# Reading an antibody interface with a YlxP-like protein

Target, a YlxP-like protein: MSIGSLIIEAMIYNAQSLKQKRSVTKSVAARLKQRLNVSIAEINHQDVWQRTEWAIVSVSAEKKQAEKELQKAISILETYNDLEITNITWEWL

Starting antibody Fv: VH: QITLKESGPTLVKPTQTLTLTCTVSGFSLTNYGINWIRQPPGKALEWLGVIWIDGSTAYNAAFMSRLTITKDNSKNQVVLTMNNMDPVDTATYYCARSSPYLNYLRFPYWGQGTLVTVSS VL: DIQMTQSPSSLSASVGDRVTITCKASQDIDDYSAWYQQKPGKAPKLLIYDGDLRRTGVPDRFSGSGYGTDFTFTISSLQPEDIATYFCQQAYSTPPTFGQGTKLEIK

Here is the predicted structure of the unmutated complex.
Amino acid sequence: MSIGSLIIEAMIYNAQSLKQKRSVTKSVAARLKQRLNVSIAEINHQDVWQRTEWAIVSVSAEKKQAEKELQKAISILETYNDLEITNITWEWL
Amino acid sequence: QITLKESGPTLVKPTQTLTLTCTVSGFSLTNYGINWIRQPPGKALEWLGVIWIDGSTAYNAAFMSRLTITKDNSKNQVVLTMNNMDPVDTATYYCARSSPYLNYLRFPYWGQGTLVTVSS
Amino acid sequence: DIQMTQSPSSLSASVGDRVTITCKASQDIDDYSAWYQQKPGKAPKLLIYDGDLRRTGVPDRFSGSGYGTDFTFTISSLQPEDIATYFCQQAYSTPPTFGQGTKLEIK
Repeated sequence: MSIGSLIIEAMIYNAQSLKQKRSVTKSVAARLKQRLNVSIAEINHQDVWQRTEWAIVSVSAEKKQAEKELQKAISILETYNDLEITNITWEWL
Repeated sequence: QITLKESGPTLVKPTQTLTLTCTVSGFSLTNYGINWIRQPPGKALEWLGVIWIDGSTAYNAAFMSRLTITKDNSKNQVVLTMNNMDPVDTATYYCARSSPYLNYLRFPYWGQGTLVTVSS
Repeated sequence: DIQMTQSPSSLSASVGDRVTITCKASQDIDDYSAWYQQKPGKAPKLLIYDGDLRRTGVPDRFSGSGYGTDFTFTISSLQPEDIATYFCQQAYSTPPTFGQGTKLEIK
């Protein structure tokens, strides 16, 4: 059994309000939950327009499968051209 | 706004060394890898190499004896050096940003490219 | 190196037509494909990667599919602004390699 996590810090370039930021962050969360077996939460910068930090967690019987799910999460984030990932930290339990 | 821009000579003589500079803005070279890719006129794109955030590199084996990629994070510059240029090396040269977080090289951001002509 | 063999090399179609372009990889690349649009004198623009992931801002008439060695790029209803060369790329292993392109024209 492997539990993997990503801590992802990102910028949302064009957000001029919390509403505009949350439109992006809600779209990300919905798309990840729809396509992947992961849990996601914003863990910092909740009140900052152009910044966010997510925790994304996957569990699987094998590390390779959990790693693939988390790599796909990164791939989905990278589809957003108004979103820039500025840091990722991997952690394995 | 994320931008990449290639600069350097547009005409090079056979046997000379090509030096191109990619200047980036809107992101840090400590956070993203930069790739060099060329396109001979009317032909397919050819990947030349990458420099990753830690400064390590990988090169296309077809070119690796002639290529060096270096960077200066503080100047936002990545430099391609390609030795012993030949007319077949005539191409548009691009720099492109790739994800530092995945081993799978895909290129969502490109410079406008610079045409380098190699002729006598 | 993994070869990407793209077909057709050129294609002429009418506005509103469904356009299909295929790529075949010389070995299994899982779903690590990408599709680019390149207009004359411009840098390539990444539209789709990982088989079917469309970047935000890319119209939904553009789609991709495939797994293993056979990949398909589709424009569901061709528009005049879609005149370009389209090409695939494998992102599975180094060196990343590109198809030779499909030049798309409107009748």

Binder residues carry H: (heavy chain) or L: (light chain), and target residues have no prefix. Numbering runs sequentially along each chain.

The site centres on a helix bearing Lys68, Gln71, Lys72, Ser75, Glu78 and Thr79, followed by a strand bearing Glu84, Ile85 and Ile88. Light-chain aspartates meet the lysines and nearby Arg35, while CDR-H3 sets arginines against the glutamates and a tyrosine against the isoleucines. All structures and binding effects here are computed, and none is measured.

## Mutant 1

Problem: H:Ser99 hydrogen-bonds to Glu78, H:Phe27 grazes Glu84, and L:Tyr32 skims the helix. Is H:p.Phe27Ser + H:p.Ser99Arg + L:p.Tyr32Asn predicted to bind less well than the start?

Solution: Yes, less well. No reliable pose emerges, so contacts cannot explain why.

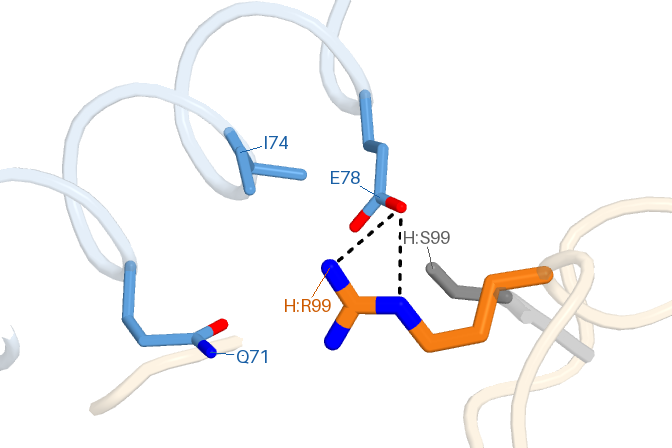
H:p.Ser99Arg, old side chain gray and new orange, with target Gln71, Ile74 and Glu78 in blue. Throughout, dashed lines are the polar contacts of just the one model drawn; the text goes by what most predictions agree on, which may be fewer bonds.

## Mutant 2

Problem: H:Tyr32 rests against Glu84 and hydrogen-bonds to the Ile85 backbone, while L:Arg54 brushes Arg31 and Thr79. Would H:p.Tyr32Arg + L:p.Arg54Gln alter predicted binding?

Solution: Yes, it strengthens, and both swaps carry forward. H:Arg32 keeps the backbone bond and adds a salt bridge to Glu84, while the L:Gln54 backbone bonds to Arg31. Adding positive charge near a glutamate may help, as may removing it near an arginine.

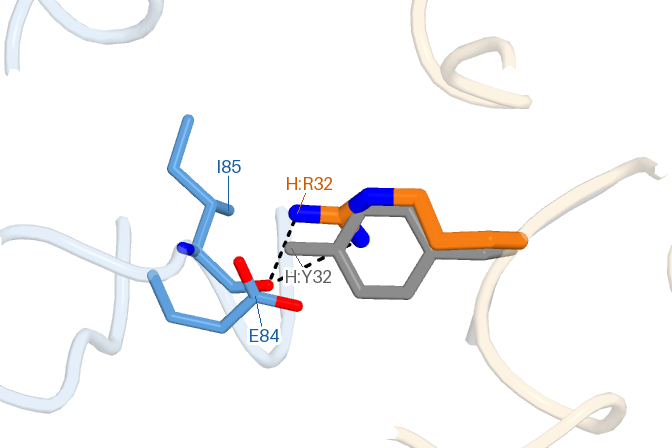
H:p.Tyr32Arg with Glu84 and Ile85.

## Mutant 3

Problem: H:Arg106 pairs with Glu78 and bonds to Ser75, L:Asp30 pairs with Lys68, and L:Arg55 bonds to Asn81. Is H:p.Arg106Phe + L:p.Asp30Leu + L:p.Arg55Thr a predicted improvement or regression against the best design so far?

Solution: Neither, so it is set aside. Both salt bridges go, but H:Phe106 lies against Ser75 and L:Thr55 against Thr79. H:Arg97 picks up Glu78, which may compensate.

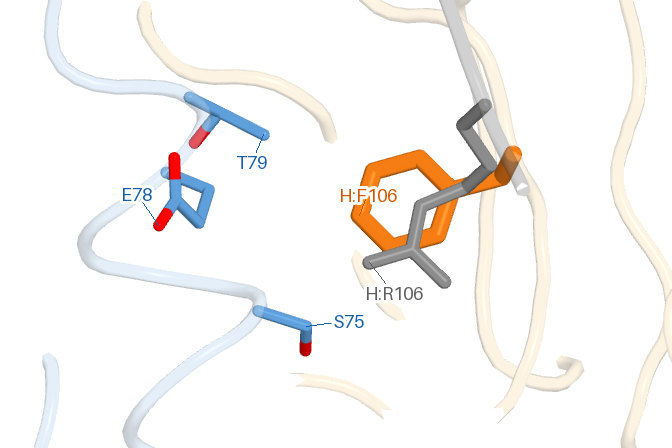
H:p.Arg106Phe with Ser75, Glu78 and Thr79.

## Mutant 4

Problem: H:Tyr101 leans on Ile85 and Ile88. After H:p.Tyr101Ser, is the binder expected to attach better?

Solution: No, less well. Serine scarcely reaches Gln71, and H:Leu102 loses its contact there. Although H:Pro100 settles against Glu78 and Ile88, it apparently cannot replace a large ring covering this hydrophobic patch.

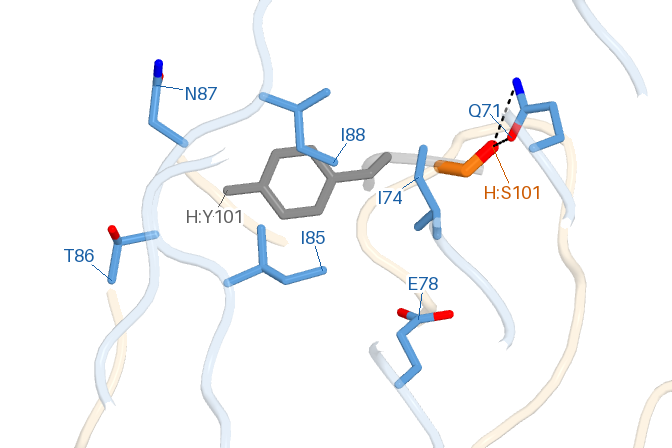
H:p.Tyr101Ser with Gln71, Ile74, Ile85 and Ile88.

## Mutant 5

Problem: H:Leu102 touches Gln71 and Ile74, and L:Asp50 pairs with Lys72 and bonds to Ser75. Is H:p.Leu102Asn + L:p.Asp50Tyr worth synthesizing for tighter binding?

Solution: Probably not, as predicted binding looks unchanged. H:Asn102 hydrogen-bonds to Gln71, and L:Tyr50 lies along Lys68 and Lys72. Lysine's long hydrocarbon stem can support a ring, perhaps offsetting the lost salt bridge.

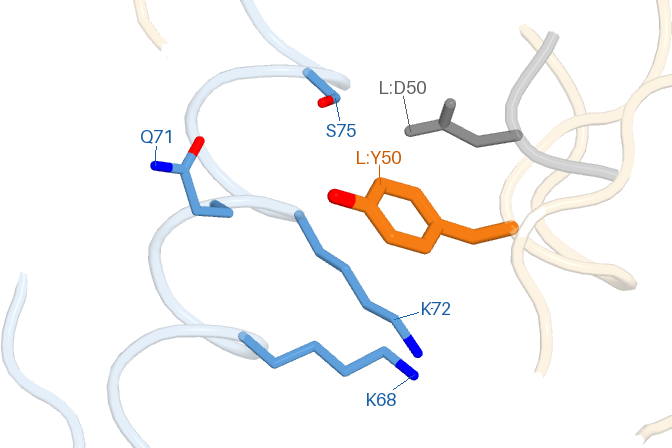
L:p.Asp50Tyr with Lys68, Gln71, Lys72 and Ser75.

## Mutant 6

Problem: H:Leu102 touches Gln71 and Ile74, H:Tyr104 grazes Gln71, and framework L:Tyr49 bonds to the backbone of Ser75, Glu78 and Thr79. Good or bad for predicted binding: H:p.Leu102Arg + H:p.Tyr104Leu + L:p.Tyr49Ala?

Solution: Neither, and the swaps are dropped. H:Arg102 and L:Ala49 make no lasting contact, and H:Leu104 only skims the helix. New contacts may compensate: H:Pro100 meets Glu78 and Ile88, and H:Tyr101 bonds to Glu67.

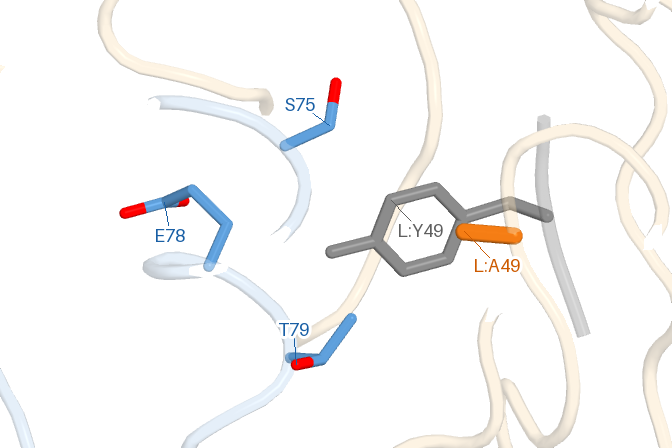
L:p.Tyr49Ala with Ser75, Glu78 and Thr79.

## Mutant 7

Problem: L:Ala91, in CDR-L3, has no stable target contact. Is L:p.Ala91Tyr predicted to bind less well than the best design so far?

Solution: No, better, and it is kept. The tyrosine makes no stable contact either, but H:Pro100 now meets Glu78 and Ile85, and H:Tyr101 leaves Ile88 and bonds to Gln71. The added bulk may act indirectly by repositioning CDR-H3.

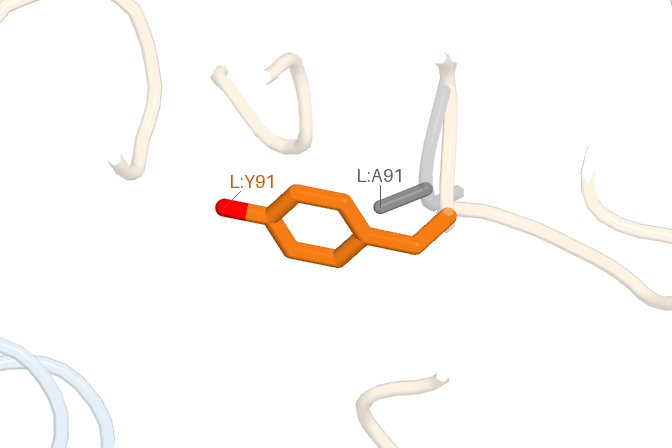
L:p.Ala91Tyr, with no target residue near enough to draw.

## Mutant 8

Problem: L:Leu53, in CDR-L2, nestles against Lys72, Ser75 and Ile76. Would L:p.Leu53Tyr change modelled binding?

Solution: Yes, it weakens. Tyrosine touches Arg35 and Ile76, and the CDR-H3 contacts gained in mutant 7 disappear. The ring probably fits this helix surface less snugly than leucine does.

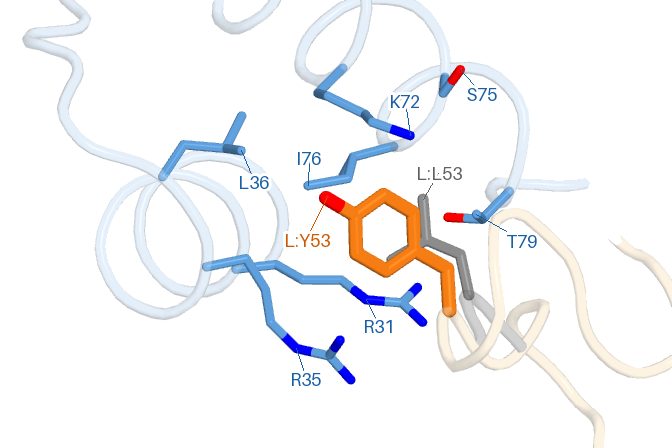
L:p.Leu53Tyr with Arg35, Lys72, Ser75 and Ile76.

## Mutant 9

Problem: H:Ile53, in CDR-H2, makes no lasting target contact. Is H:p.Ile53Pro an improvement or a regression in computed binding?

Solution: Neither; it performs on par and is not adopted here. Proline also stays off the target, and its backbone restraint seems tolerated.

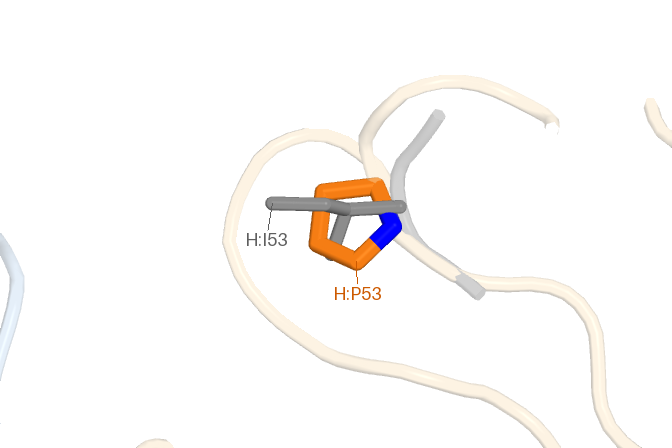
H:p.Ile53Pro, with no target residue in drawing range.

## Mutant 10

Problem: H:Tyr101 bonds to Gln71 and touches Ile74 and Trp90, H:Tyr104 brushes Gln71 and Ser75, and L:Arg55 engages Thr79 and Asn81. After H:p.Tyr101Phe + H:p.Tyr104Arg + L:p.Arg55His, is attachment predicted to improve?

Solution: No, it is far worse, and no dependable pose results. Phenylalanine lacks tyrosine's hydrogen-bonding hydroxyl and histidine lacks arginine's reach, but no single swap can be blamed.

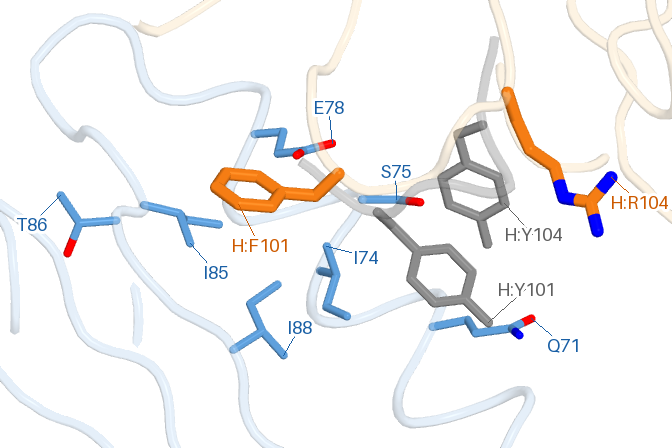
H:p.Tyr101Phe + H:p.Tyr104Arg with Gln71, Ile74, Ser75 and Ile85.

## Mutant 11

Problem: L:Ser33, in CDR-L1, has no persistent target contact. Is L:p.Ser33Leu worth making for tighter binding?

Solution: Probably not, since computed binding is about the same. Leucine adds no target contact, and H:Tyr101 stops resting against Gln71 at little apparent cost.

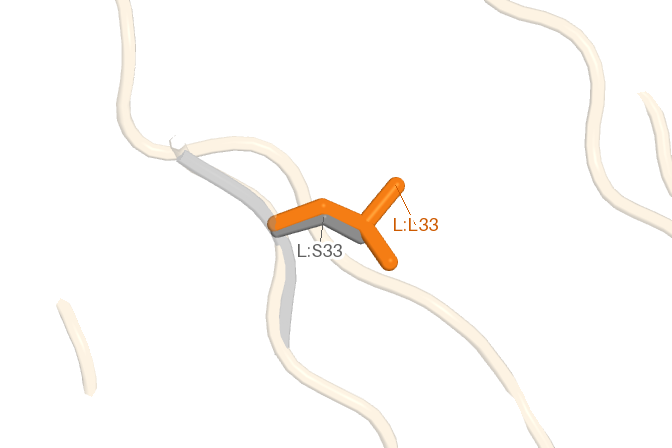
L:p.Ser33Leu, with no target residue close enough to show.

## Mutant 12

Problem: H:Gly26, in CDR-H1, grazes Tyr13, while H:Ile53 and L:Ser33 have no firm target partners. Good or bad for predicted binding: H:p.Gly26Asn + H:p.Ile53Pro + L:p.Ser33Leu?

Solution: Good, and all three carry forward. H:Asn26 still only grazes Tyr13, so contacts do not explain the gain. The other two swaps are neutral singly, which points to either the asparagine or the combination.

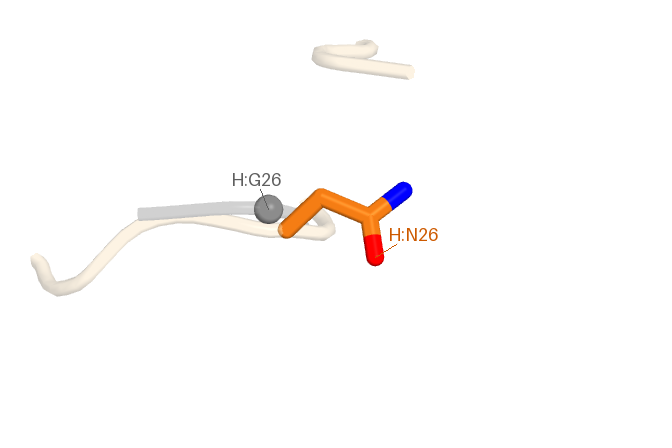
H:p.Gly26Asn, with no target residue near enough to draw.

## Mutant 13

Problem: H:Arg32 holds Glu84 and the Ile85 backbone, H:Tyr104 bonds to Gln71, and H:Ser56 has no steady target partner. Is H:p.Arg32Tyr + H:p.Ser56Asp + H:p.Tyr104Arg predicted to bind less well than the best design so far?

Solution: No, about as well, though it is not kept. H:Asp56 and H:Arg104 make no lasting contact, while H:Tyr32 hydrogen-bonds to both Glu84 and the Ile85 backbone. The salt bridge from H:32 therefore seems replaceable.

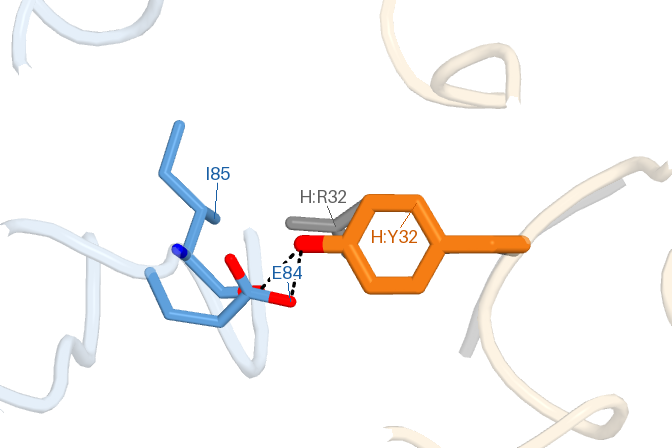
H:p.Arg32Tyr with Glu84 and Ile85.

## Mutant 14

Problem: H:Pro100 rests on Glu78 and Ile85, L:Asp31 pairs with Lys68 and Lys72, and L:Arg55 engages Thr79 and Asn81. Would H:p.Pro100Gly + L:p.Asp31Trp + L:p.Arg55Ser affect predicted binding?

Solution: Yes, it becomes far weaker. Without a trustworthy pose, the reasons are conjecture: glycine may loosen CDR-H3, tryptophan cannot balance the lysines' charge, and serine may fall short of Asn81.

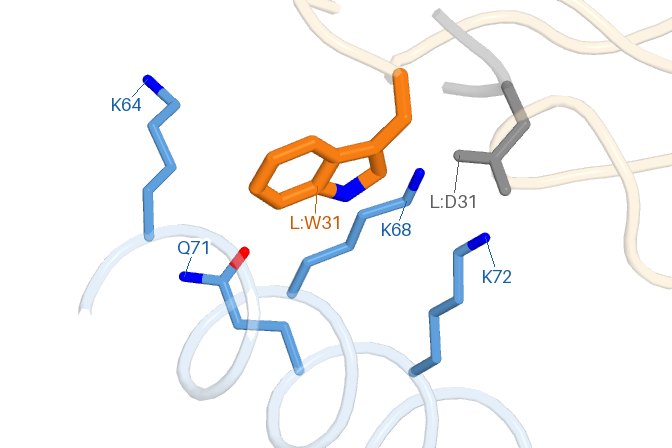
L:p.Asp31Trp with Lys64, Lys68, Gln71 and Lys72.

## Mutant 15

Problem: H:Arg97 forms a salt bridge with Glu84, and L:Leu53 covers Lys72, Ser75 and Ile76. Is H:p.Arg97Lys + L:p.Leu53Val a predicted improvement or regression?

Solution: A large regression. H:Lys97 loses Glu84, L:Val53 touches Arg35 in place of leucine's partners, and H:Tyr101 leaves Trp90. Both swaps preserve chemical class but shorten the side chain, suggesting that reach and shape matter at one or both positions.

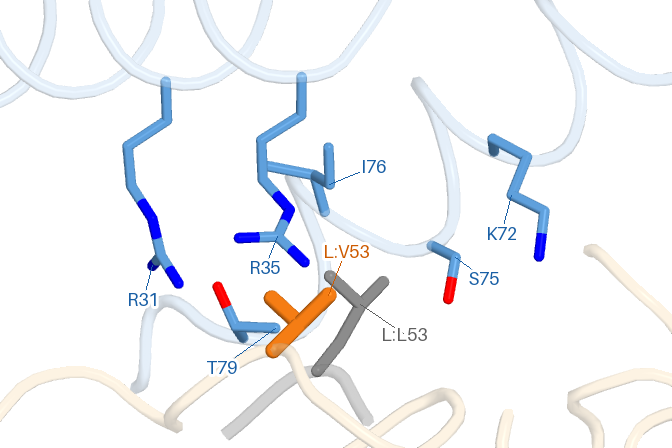
L:p.Leu53Val with Arg35, Lys72, Ser75 and Ile76.

## Mutant 16

Problem: H:Arg32 holds Glu84 and Ile85, while H:Arg106 pairs with Glu78 and bonds to Ser75. After H:p.Arg32Tyr + H:p.Arg106Leu, is the binder expected to attach better?

Solution: No, far less well. H:Leu106 loses contact, the pose shifts, H:Tyr32 bonds to Glu78, and H:Arg97 abandons Glu84 for Glu78. Mutants 3 and 13 each tolerate losing one of these arginines, so the cost may come from losing both, or from leucine fitting worse than phenylalanine.

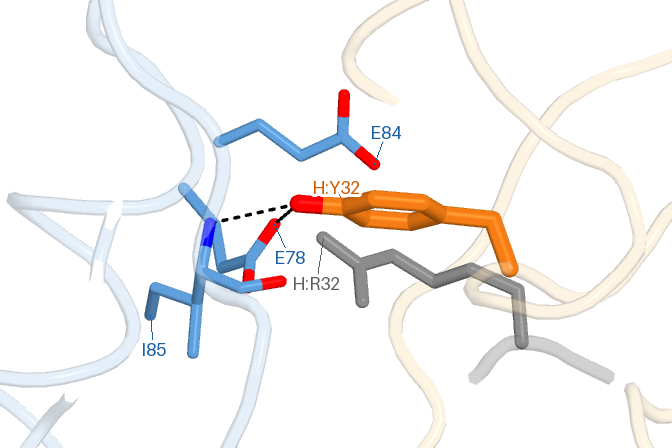
H:p.Arg32Tyr with Glu78, Glu84 and Ile85.

## Mutant 17

Problem: L:Gln54 hydrogen-bonds to Arg31 through its own backbone. Is L:p.Gln54Asn worth synthesizing for tighter binding?

Solution: Probably not, as modelled binding looks unchanged. Asparagine keeps the same bond, which presumably depends little on side-chain length.

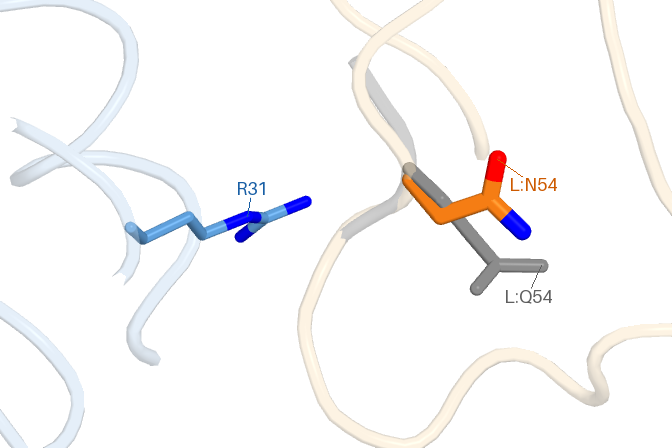
L:p.Gln54Asn with Arg31.

## What this target wants

Mutant 12 is the overall best, predicted to bind far better than the start, with moderate confidence in its modelled interface. It carries H:p.Gly26Asn + H:p.Tyr32Arg + H:p.Ile53Pro + L:p.Ser33Leu + L:p.Arg54Gln + L:p.Ala91Tyr.

Its sequence: VH: QITLKESGPTLVKPTQTLTLTCTVSNFSLTNRGINWIRQPPGKALEWLGVIWPDGSTAYNAAFMSRLTITKDNSKNQVVLTMNNMDPVDTATYYCARSSPYLNYLRFPYWGQGTLVTVSS VL: DIQMTQSPSSLSASVGDRVTITCKASQDIDDYLAWYQQKPGKAPKLLIYDGDLQRTGVPDRFSGSGYGTDFTFTISSLQPEDIATYFCQQYYSTPPTFGQGTKLEIK

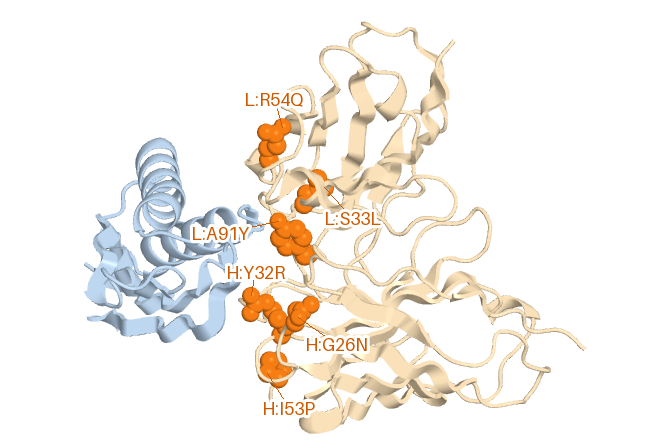
The whole complex, target pale blue and binder pale orange, with side chains that differ from the start as orange spheres.

The predictions favor matching the site's two charged regions. H:Arg97 and H:Arg32 meet Glu84, and H:Arg106 meets Glu78, while aspartates at L:30, L:31, L:50 and L:52 face Lys68, Lys72 and Arg35. Not every salt bridge appears necessary, since H:32, H:106, L:30 and L:50 each accept an uncharged residue in some combination.

They also favor tyrosine at H:101 for the hydrophobic surface around Ile74, Ile85 and Trp90, with H:Pro100 beside it, and leucine at L:53 against the helix. L:Arg55 and L:Thr56 provide hydrogen bonds around Thr79 and Asn81. Bulk at L:91 appears to help indirectly, whereas H:102, H:104 and L:49 look more forgiving.

For predicted binding, avoid shrinking H:Tyr101 to serine or enlarging L:Leu53 to tyrosine. Be wary, too, of shortening H:Arg97 and L:Leu53 together, removing H:Arg32 and H:Arg106 together, or changing H:Pro100 or H:Tyr101 while also disturbing the light chain's polar contacts.